The target is an SgcJ/EcaC family oxidoreductase from Occultella kanbiaonis.

Target sequence: MSQTSHTNAEPDLAGLDEYFADLREAWASGDARRYADLFTQDATYVIFAGIASVGRDAIARDHEPVLTKWQRGTRMSMNVLERRVLAPGVVSVLTEGGIGKGARLPLDKLQTFTLVRTADGWRCAAFQNTKRNRLFVAMNARAMRKLKGRG

Starting minibinder sequence: NRKAKEMKLLIIDQQIQDSMIQIIMAIEFLEEMKEEDDDEDDLEEIREILSALIEELKELMKQYKEIEEELKDE

Structure prediction before any mutation:
Amino acid sequence: MSQTSHTNAEPDLAGLDEYFADLREAWASGDARRYADLFTQDATYVIFAGIASVGRDAIARDHEPVLTKWQRGTRMSMNVLERRVLAPGVVSVLTEGGIGKGARLPLDKLQTFTLVRTADGWRCAAFQNTKRNRLFVAMNARAMRKLKGRG
Amino acid sequence: NRKAKEMKLLIIDQQIQDSMIQIIMAIEFLEEMKEEDDDEDDLEEIREILSALIEELKELMKQYKEIEEELKDE
């Protein structure tokens, strides 16, 4: 056995950690086609600003200036928060992550990946990226505590 | 190219405005929490959020200036 896998049970999740490693490496490489190839041909890709790229070719085109110019040299941070098998070969993954440089990368986004298993491995069919609003979460939690305490 | 940089500046500008609004809201929220004698641990959580928002604003402003200077050099 040449590969190392951590001890979580995985029949429907085999190769998922490697997929996200490939995604991070593609981002760091600055190669928009390599990045877009990790998505299905008809994938949807929504960034936190509310702009959608539809289709692998659009994802590549829209990421070309991102990866070769203003985000050149950046790396992607990612922590997996939840994994849910929706059907054989279909997994929903909730992550937190971000893009940055240096030793401490941001984790200022929440992201949902819908991954599908293909003959060539996992590919993302739908990606949604949302910027965290920690203040709103804290304000809402306080409001809910006060409501329950009054009633 | 130039269009890509201009689009990035628009996105960063929106992020700056959002950060400034959240900073103001966090300050006002802290004042309300103090007036109502909220638990000190809860106050500290909001202070940490405020600090993070300020650091984000500083970084966004730095990024904005860097791209803006690149456009002038083109």
């Amino acid at each position: 056995m040449s590969q190392t896998s951590h001890t979580n049970a995985e029949p429907d999740l085999a190769g998922l950690d490697e997929y996200f490693a490939d995604l991070r490496e593609a981002w760091a490489s600055g190669d928009a086609r390599r990045y877009a190839d990790l998505f299905t041909q008809d994938a949807t890709y929504v960034i936190f600003a509310g702009i959608a790229s539809v289709g692998r070719d659009a994802i590549a085109r829209d990421h070309e200036p991102v990866l070769t110019k203003w985000q050149r040299g950046t790396r992607m941070s990612m922590n997996v928060l939840e994994r849910r098998v929706l059907a054989p070969g279909v997994v929903s993954v909730l992550t937190e992550g971000g893009i940055g440089k240096g030793a401490r990368l941001p984790l200022d986004k929440l992201q949902t990946f819908t991954l599908v298993r293909t003959a060539d491995g996992w590919r993302c069919a739908a990606f949604q990226n949302t910027k965290r609003n920690r203040l709103f979460v804290a304000m809402n939690a306080r409001a809910m505590r006060k409501l329950k305490g009054r009633g | 190219n130039r269009k890509a940089k201009e689009m990035k500046l628009l996105i960063i500008d929106q992020q700056i405005q959002d950060s400034m609004i959240q900073i103001i809201m966090a300050i006002e929220f802290l004042e309300e929490m103090k007036e109502e004698d909220d638990d000190e641990d809860d106050l500290e959580e909001i202070r940490e959020i405020l600090s993070a928002l300020i650091e984000e604003l500083k970084e966004l402003m730095k990024q904005y200036k860097e791209i803006e200077e690149e456009l002038k050099d083109e």

All structures and binding effects described here were computed, and none was measured.

The first design made the swap Q22L in the binder's first helix, where glutamine only grazed target N133 and L135. It was expected to reduce affinity. Leucine packed against target F136, but binder Q15 lost its contact with target F48. The local gain may have come at the cost of the fit farther along the helix.

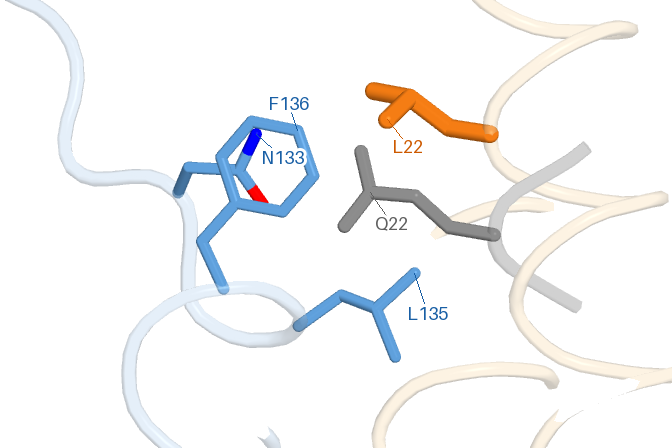
Q22L beside target N133, L135 and F136, with the old side chain in gray, the new one in orange and the target's residues in blue. The close-ups each come from a single predicted structure, whose polar contacts are dashed; the text follows the consensus of the predictions, so the two can differ.

E36I replaced a first-helix glutamate that formed salt bridges with target R142 and K146. Expected affinity stayed about level, and the starting sequence remained the working design. Isoleucine only brushed R142, and binder M33 lost its packing there, while binder D42 and I46 picked up packing on target R142 and L135, respectively. The bridges from position 36 appeared dispensable, perhaps because other acids lay nearby.

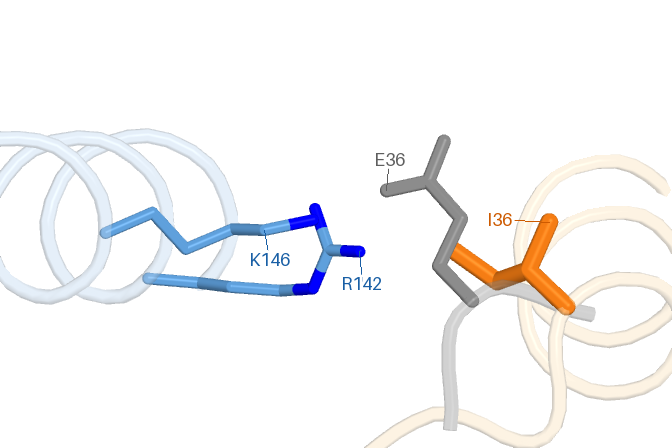
E36I with target R142 and K146.

Next came A4I + Q15S + E45D. In the first helix, A4 packed on target P65 and W70, and Q15 on target F48; in the second, E45 lightly touched target A138. The combination was expected to reduce affinity. None of the new residues held a steady contact, although binder Q22 gained a hydrogen bond to target N133 and binder F29 reached target A138. Lost packing on the aromatic W70 and F48 was a plausible cause, but no single swap could be blamed.

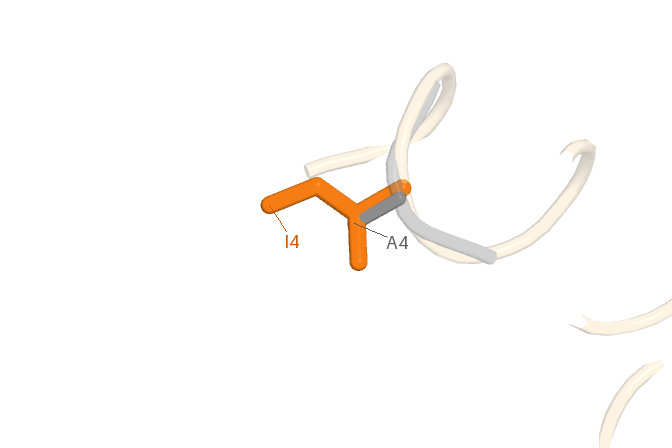
A4I, with the old binder laid onto the new pose and no target residue close enough to be drawn.

E56D shortened a second-helix acid that made a salt bridge with target K131. This design was expected to reduce affinity. Aspartate kept the charge but scarcely reached the lysine. Being one methylene shorter, it probably could not span the gap to a charged partner.

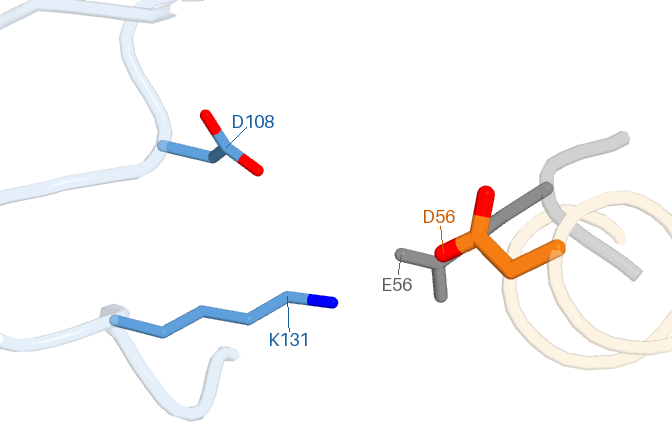
E56D with target D108 and K131.

K8Y changed a first-helix lysine that lay against target W70. The swap was expected to enhance affinity, and it was carried into the working design. Tyrosine kept the W70 packing and added a hydrogen bond to target Q71, while binder D38 gained a salt bridge with target K146. A ring likely suited the broad face of tryptophan better than a flexible lysine did, with the hydroxyl serving the polar neighbor.

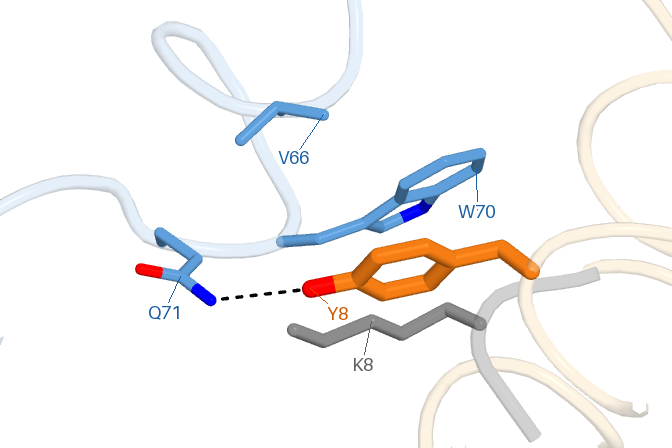
K8Y among target V66, W70 and Q71.

The following design combined F29Y + E56R + I67Q. F29, in the first helix, packed on target M139 and R142. In the second helix, E56 bridged to target K131 while sitting near the like charge of target D108, and I67 packed on target W70. Little change in affinity was expected, and the swaps were set aside.

Tyrosine kept its packing and hydrogen-bonded to R142, and glutamine packed on W70 and bonded to its backbone. Arginine paired with D108 and packed on target P106, but came close to the positive target K109. Elsewhere, binder E32 lost its bridge to R142, among other shifts. Gains and losses may have cancelled, and the mixed charges around position 56 seemed to offer a long side chain of either sign both a partner and a repulsion.

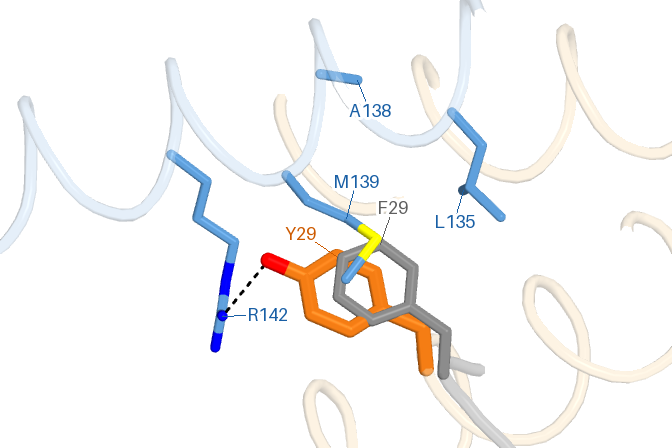
F29Y with target L135, A138, M139 and R142.

M7I + Q22H + E36F altered the first helix, where M7 grazed target I51, Q22 grazed target N133 and L135, and E36 bridged to target R142 and K146. Affinity was expected to be much the same, so the working design stood. Histidine and binder M25 both packed on target F136, but I7 had no steady contact, binder I11 lost target I51, and F36 only skimmed R142. The new packing may have offset those losses.

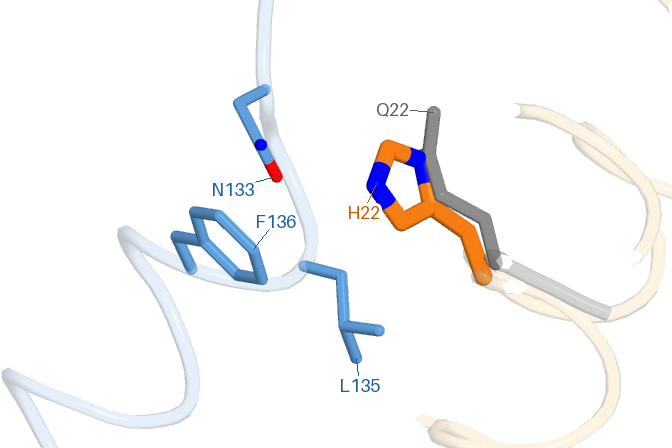
Q22H near target N133, L135 and F136.

In A26N + D38N + A52V, the first-helix A26 had packed on target L135 and the second-helix A52 had just reached target R134. D38, in the loop between the helices, had packed on target R142 and bridged to both R142 and K146. These swaps were expected to reduce affinity.

N26 still packed on L135 and V52 still grazed R134, but N38 offered only a hydrogen bond to R142. Binder M25 lost target M139, binder I49 lost L135 and binder E32 lost its salt bridge, despite added packing around target W70. Removing a charge beside basic residues, or placing an amide against leucine, could each have been costly.

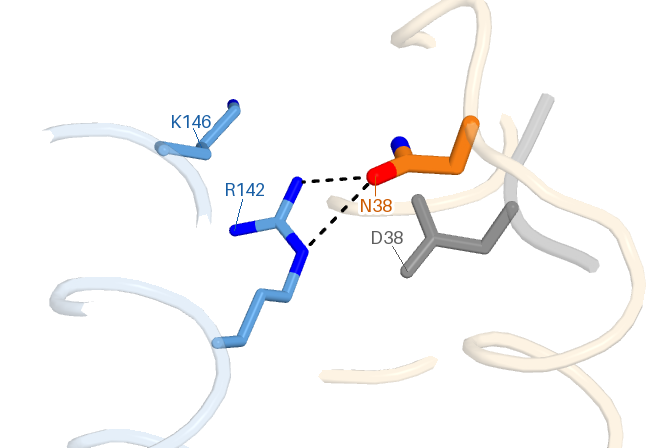
D38N with target R142 and K146.

E32D shortened the first-helix glutamate paired with target R142. The design was expected to leave affinity essentially unchanged and was not adopted. Aspartate kept the salt bridge, though binder D38 lost its link to target K146. The exact length of this side chain appeared to matter little.

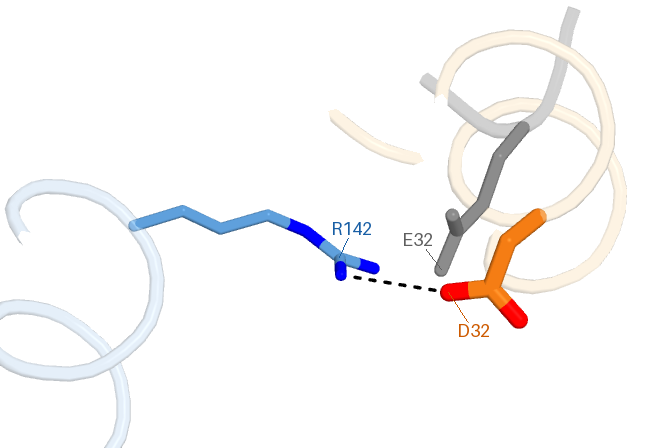
E32D beside target R142.

At the adjacent position, M33Y replaced a methionine that packed on target R142. Here the swap was expected to reduce affinity. Tyrosine also packed on the arginine, but binder E32 lost its bridge and binder D38 its packing there, and binder M25 left target M139. New contacts from binder Q15, Q22 and D42 apparently did not compensate. The rigid ring may have disturbed a crowded spot that flexible methionine could fit.

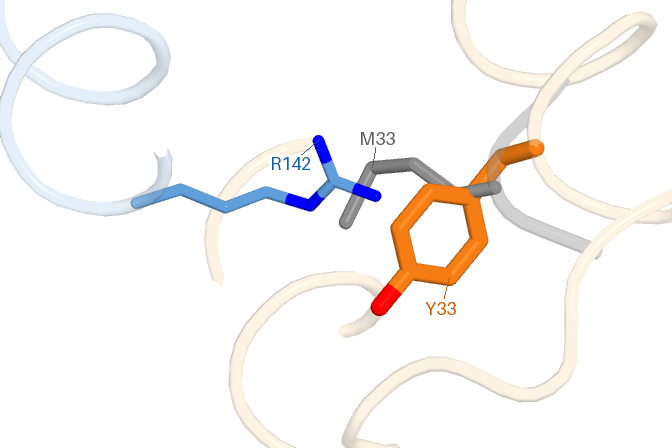
M33Y against target R142.

E45D was then tested alone, at the second-helix position that lightly touched target A138. No appreciable shift in affinity was expected, and the working design kept its glutamate. Aspartate made no steady contact, suggesting that the original touch was worth little. By inference, the earlier loss with A4I + Q15S + E45D came more from the first-helix swaps.

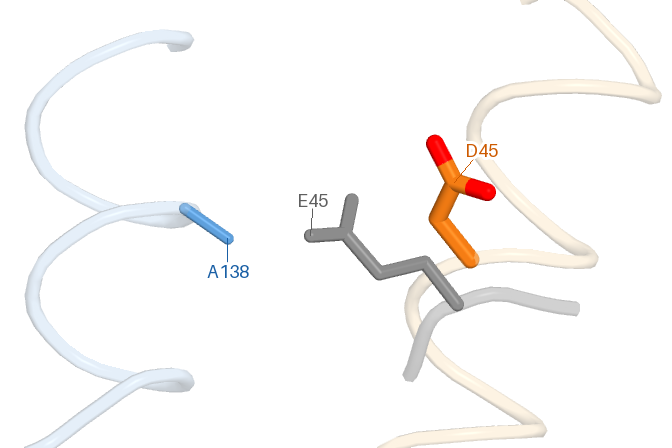
E45D near target A138.

F29L + D42N + I67T changed residues that, respectively, packed on target M139 and R142, bridged to target R145, and packed on target W70. Expected affinity held roughly steady, and none was retained. Leucine kept only R142, asparagine barely reached R145, and threonine had no lasting contact. Binder D38 also lost its R142 packing and its bridge to target K146. The contacts did not explain why so many losses cost so little.

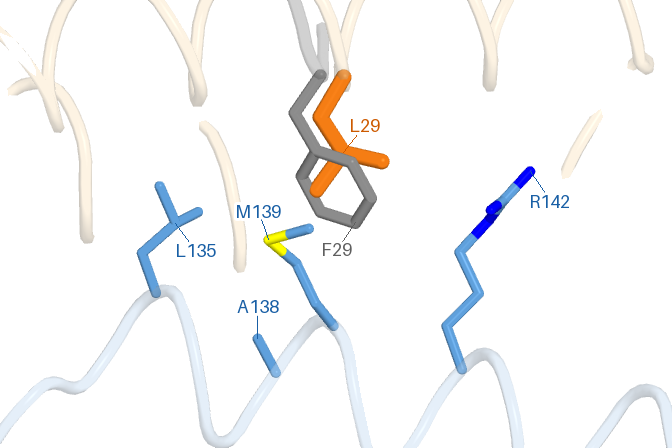
F29L with target L135, A138, M139 and R142.

A52V was tried by itself, enlarging the second-helix alanine that grazed target R134. It was expected to have little effect on affinity and was left out. Valine made the same faint contact, consistent with a position at the rim of the interface. That made A26N and D38N the likelier sources of the earlier loss in their shared design.

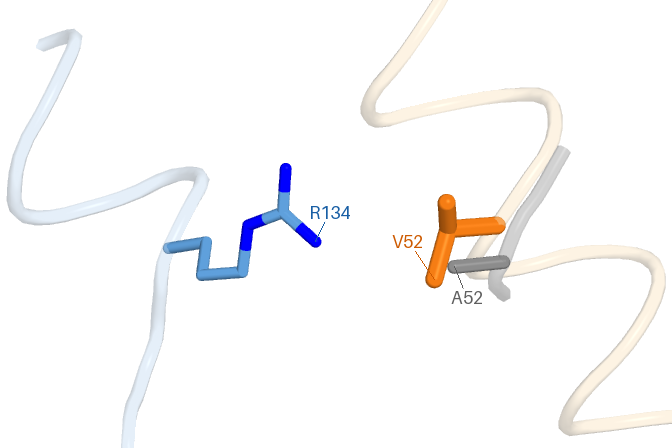
A52V beside target R134.

Another design joined Q22L + F29E + I54Q. Q22 had grazed target N133 and L135, F29 had packed on target M139 and R142, and I54, in the second helix, had no steady target contact. Together they were expected to enhance affinity, and all three entered the working design.

Leucine packed on target L135 and F136, and binder M25 also reached F136. Glutamate kept the M139 packing and formed a salt bridge with R142, although binder D38 lost its packing on that arginine. Q54 remained out of contact. Glutamate plausibly suited the boundary between hydrophobic and basic surfaces, offering methylenes to one and a carboxylate to the other. Since Q22L alone had been unfavorable, its value seemed to depend on its company, and no swap could take sole credit.

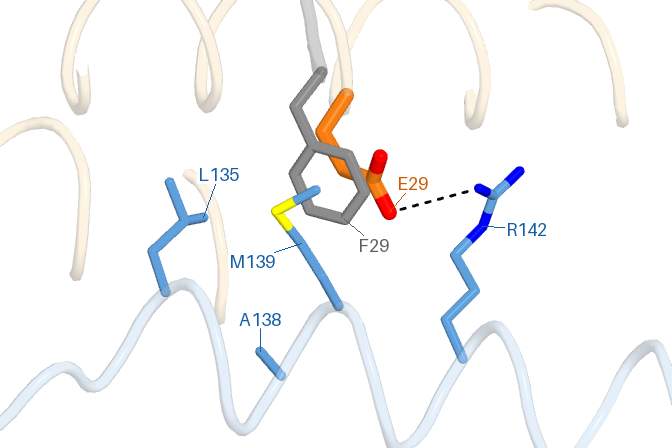
F29E with target L135, A138, M139 and R142.

E32V removed a glutamate that now both packed on and bridged to target R142. Affinity was expected to stay about where it was, and the swap was dropped. Valine hardly touched the arginine. With binder E29, E36 and D38 also pairing with R142, the acid at position 32 was probably redundant.

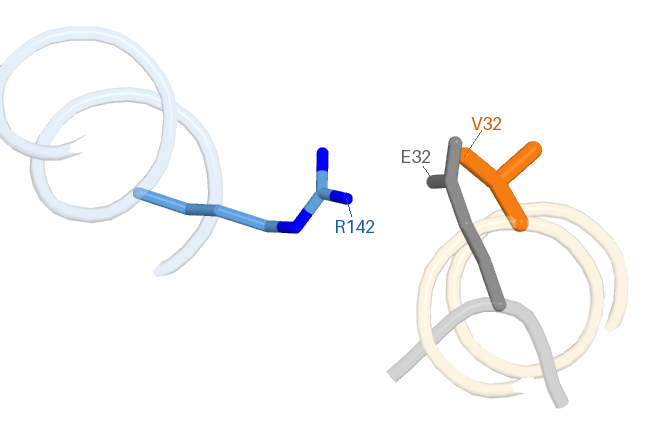
E32V beside target R142.

A4L + I11F + M25R enlarged three first-helix residues: A4 on target W70, I11 on target F48 and A49, and M25 on target F136 and M139. The design was expected to reduce affinity. Phenylalanine kept the partners of I11, but leucine only brushed W70, and arginine gave up the methionine's packing for a faint touch on target L135. A positive charge on a hydrophobic patch near basic residues was a likely liability, as was extra bulk at position 4, though neither was isolated.

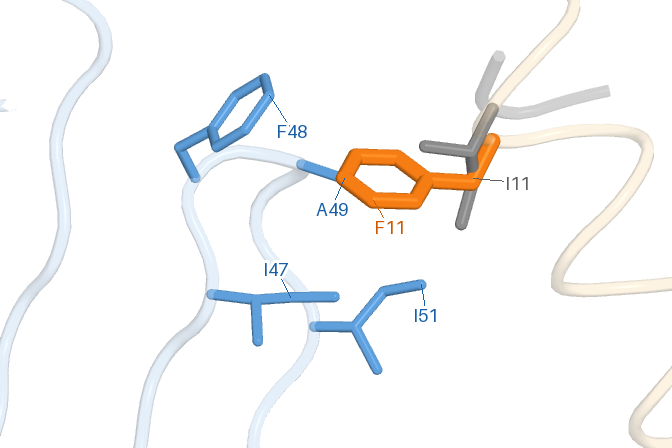
I11F among target I47, F48, A49 and I51.

K5D reversed the charge of a first-helix lysine that packed on target W70. It was expected to enhance affinity and became part of the working design. Aspartate kept that packing, added a hydrogen bond to W70 and formed a salt bridge with target K69. The gain probably came from giving K69 an opposite charge where it had previously had another lysine for a neighbor.

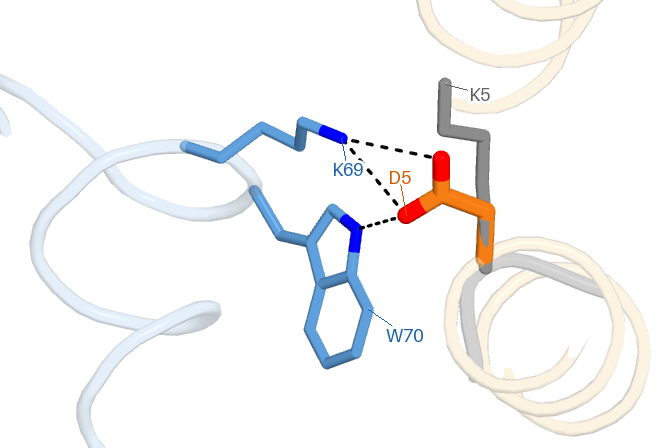
K5D with target K69 and W70.

E28Q + E36D + E74Q changed E36, which bridged to target R142 and K146, along with the first-helix E28 and the terminal E74, neither of which held a steady contact. Affinity was expected to remain similar, and the swaps were not kept. D36 bridged only to R142, Q28 stayed out of contact, Q74 grazed target K69, and binder D5 lost its packing on target W70. Position 36 again appeared tolerant, and the other two acids seemed to contribute little.

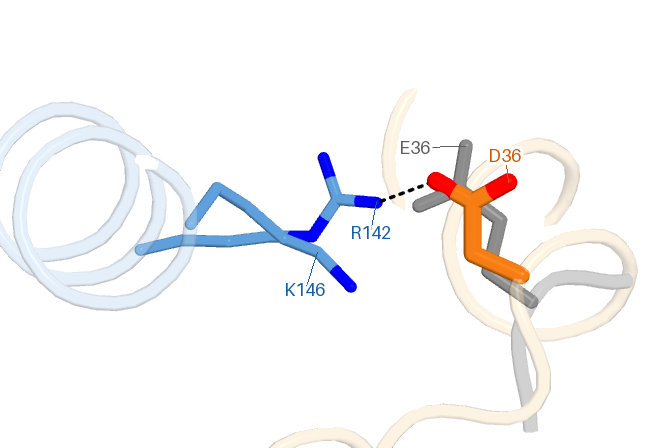
E36D with target R142 and K146.

The best design overall carried K5D + K8Y + Q22L + F29E + I54Q. It was expected to enhance affinity greatly over the start, and its interface was predicted with confidence.

Final sequence: NRKADEMYLLIIDQQIQDSMILIIMAIEELEEMKEEDDDEDDLEEIREILSALQEELKELMKQYKEIEEELKDE

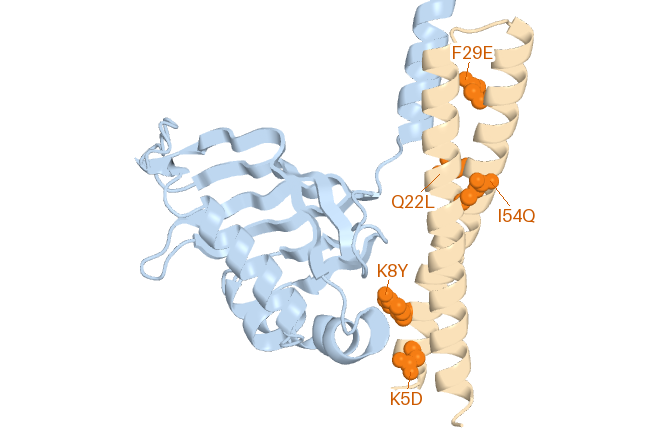
The whole final complex, with the target in pale blue, the binder in pale orange and the side chains that differ from the start as orange spheres.

The predictions favored a binder whose first helix ran from target W70 to R142. Around target K69, W70 and Q71, they favored an acid at binder position 5 and a hydrogen-bonding aromatic at 8, the two gains traced to single swaps. Alanine was retained at 4, and binder I11 and Q15 covered target F48. The hydrophobic patch of target L135, F136 and M139 was met by nonpolar residues at binder 22, 25, 26, 46 and 49, although leucine at 22 was favored only alongside F29E and I54Q.

Facing target R142, R145 and K146, the predictions favored an acidic group of residues, including binder E29 and D38, with a flexible methionine at 33. The acids at 32, 36 and 42 could each be replaced in the designs tested. Position 56 appeared to need a side chain long enough to reach a charged partner, with glutamate retained for target K131. The clearest swaps to avoid were aspartate at 56 and tyrosine at 33. On weaker evidence from combined swaps, the predictions also disfavored bulk at 4, serine at 15, arginine at 25, asparagine at 26 and loss of the charge at 38.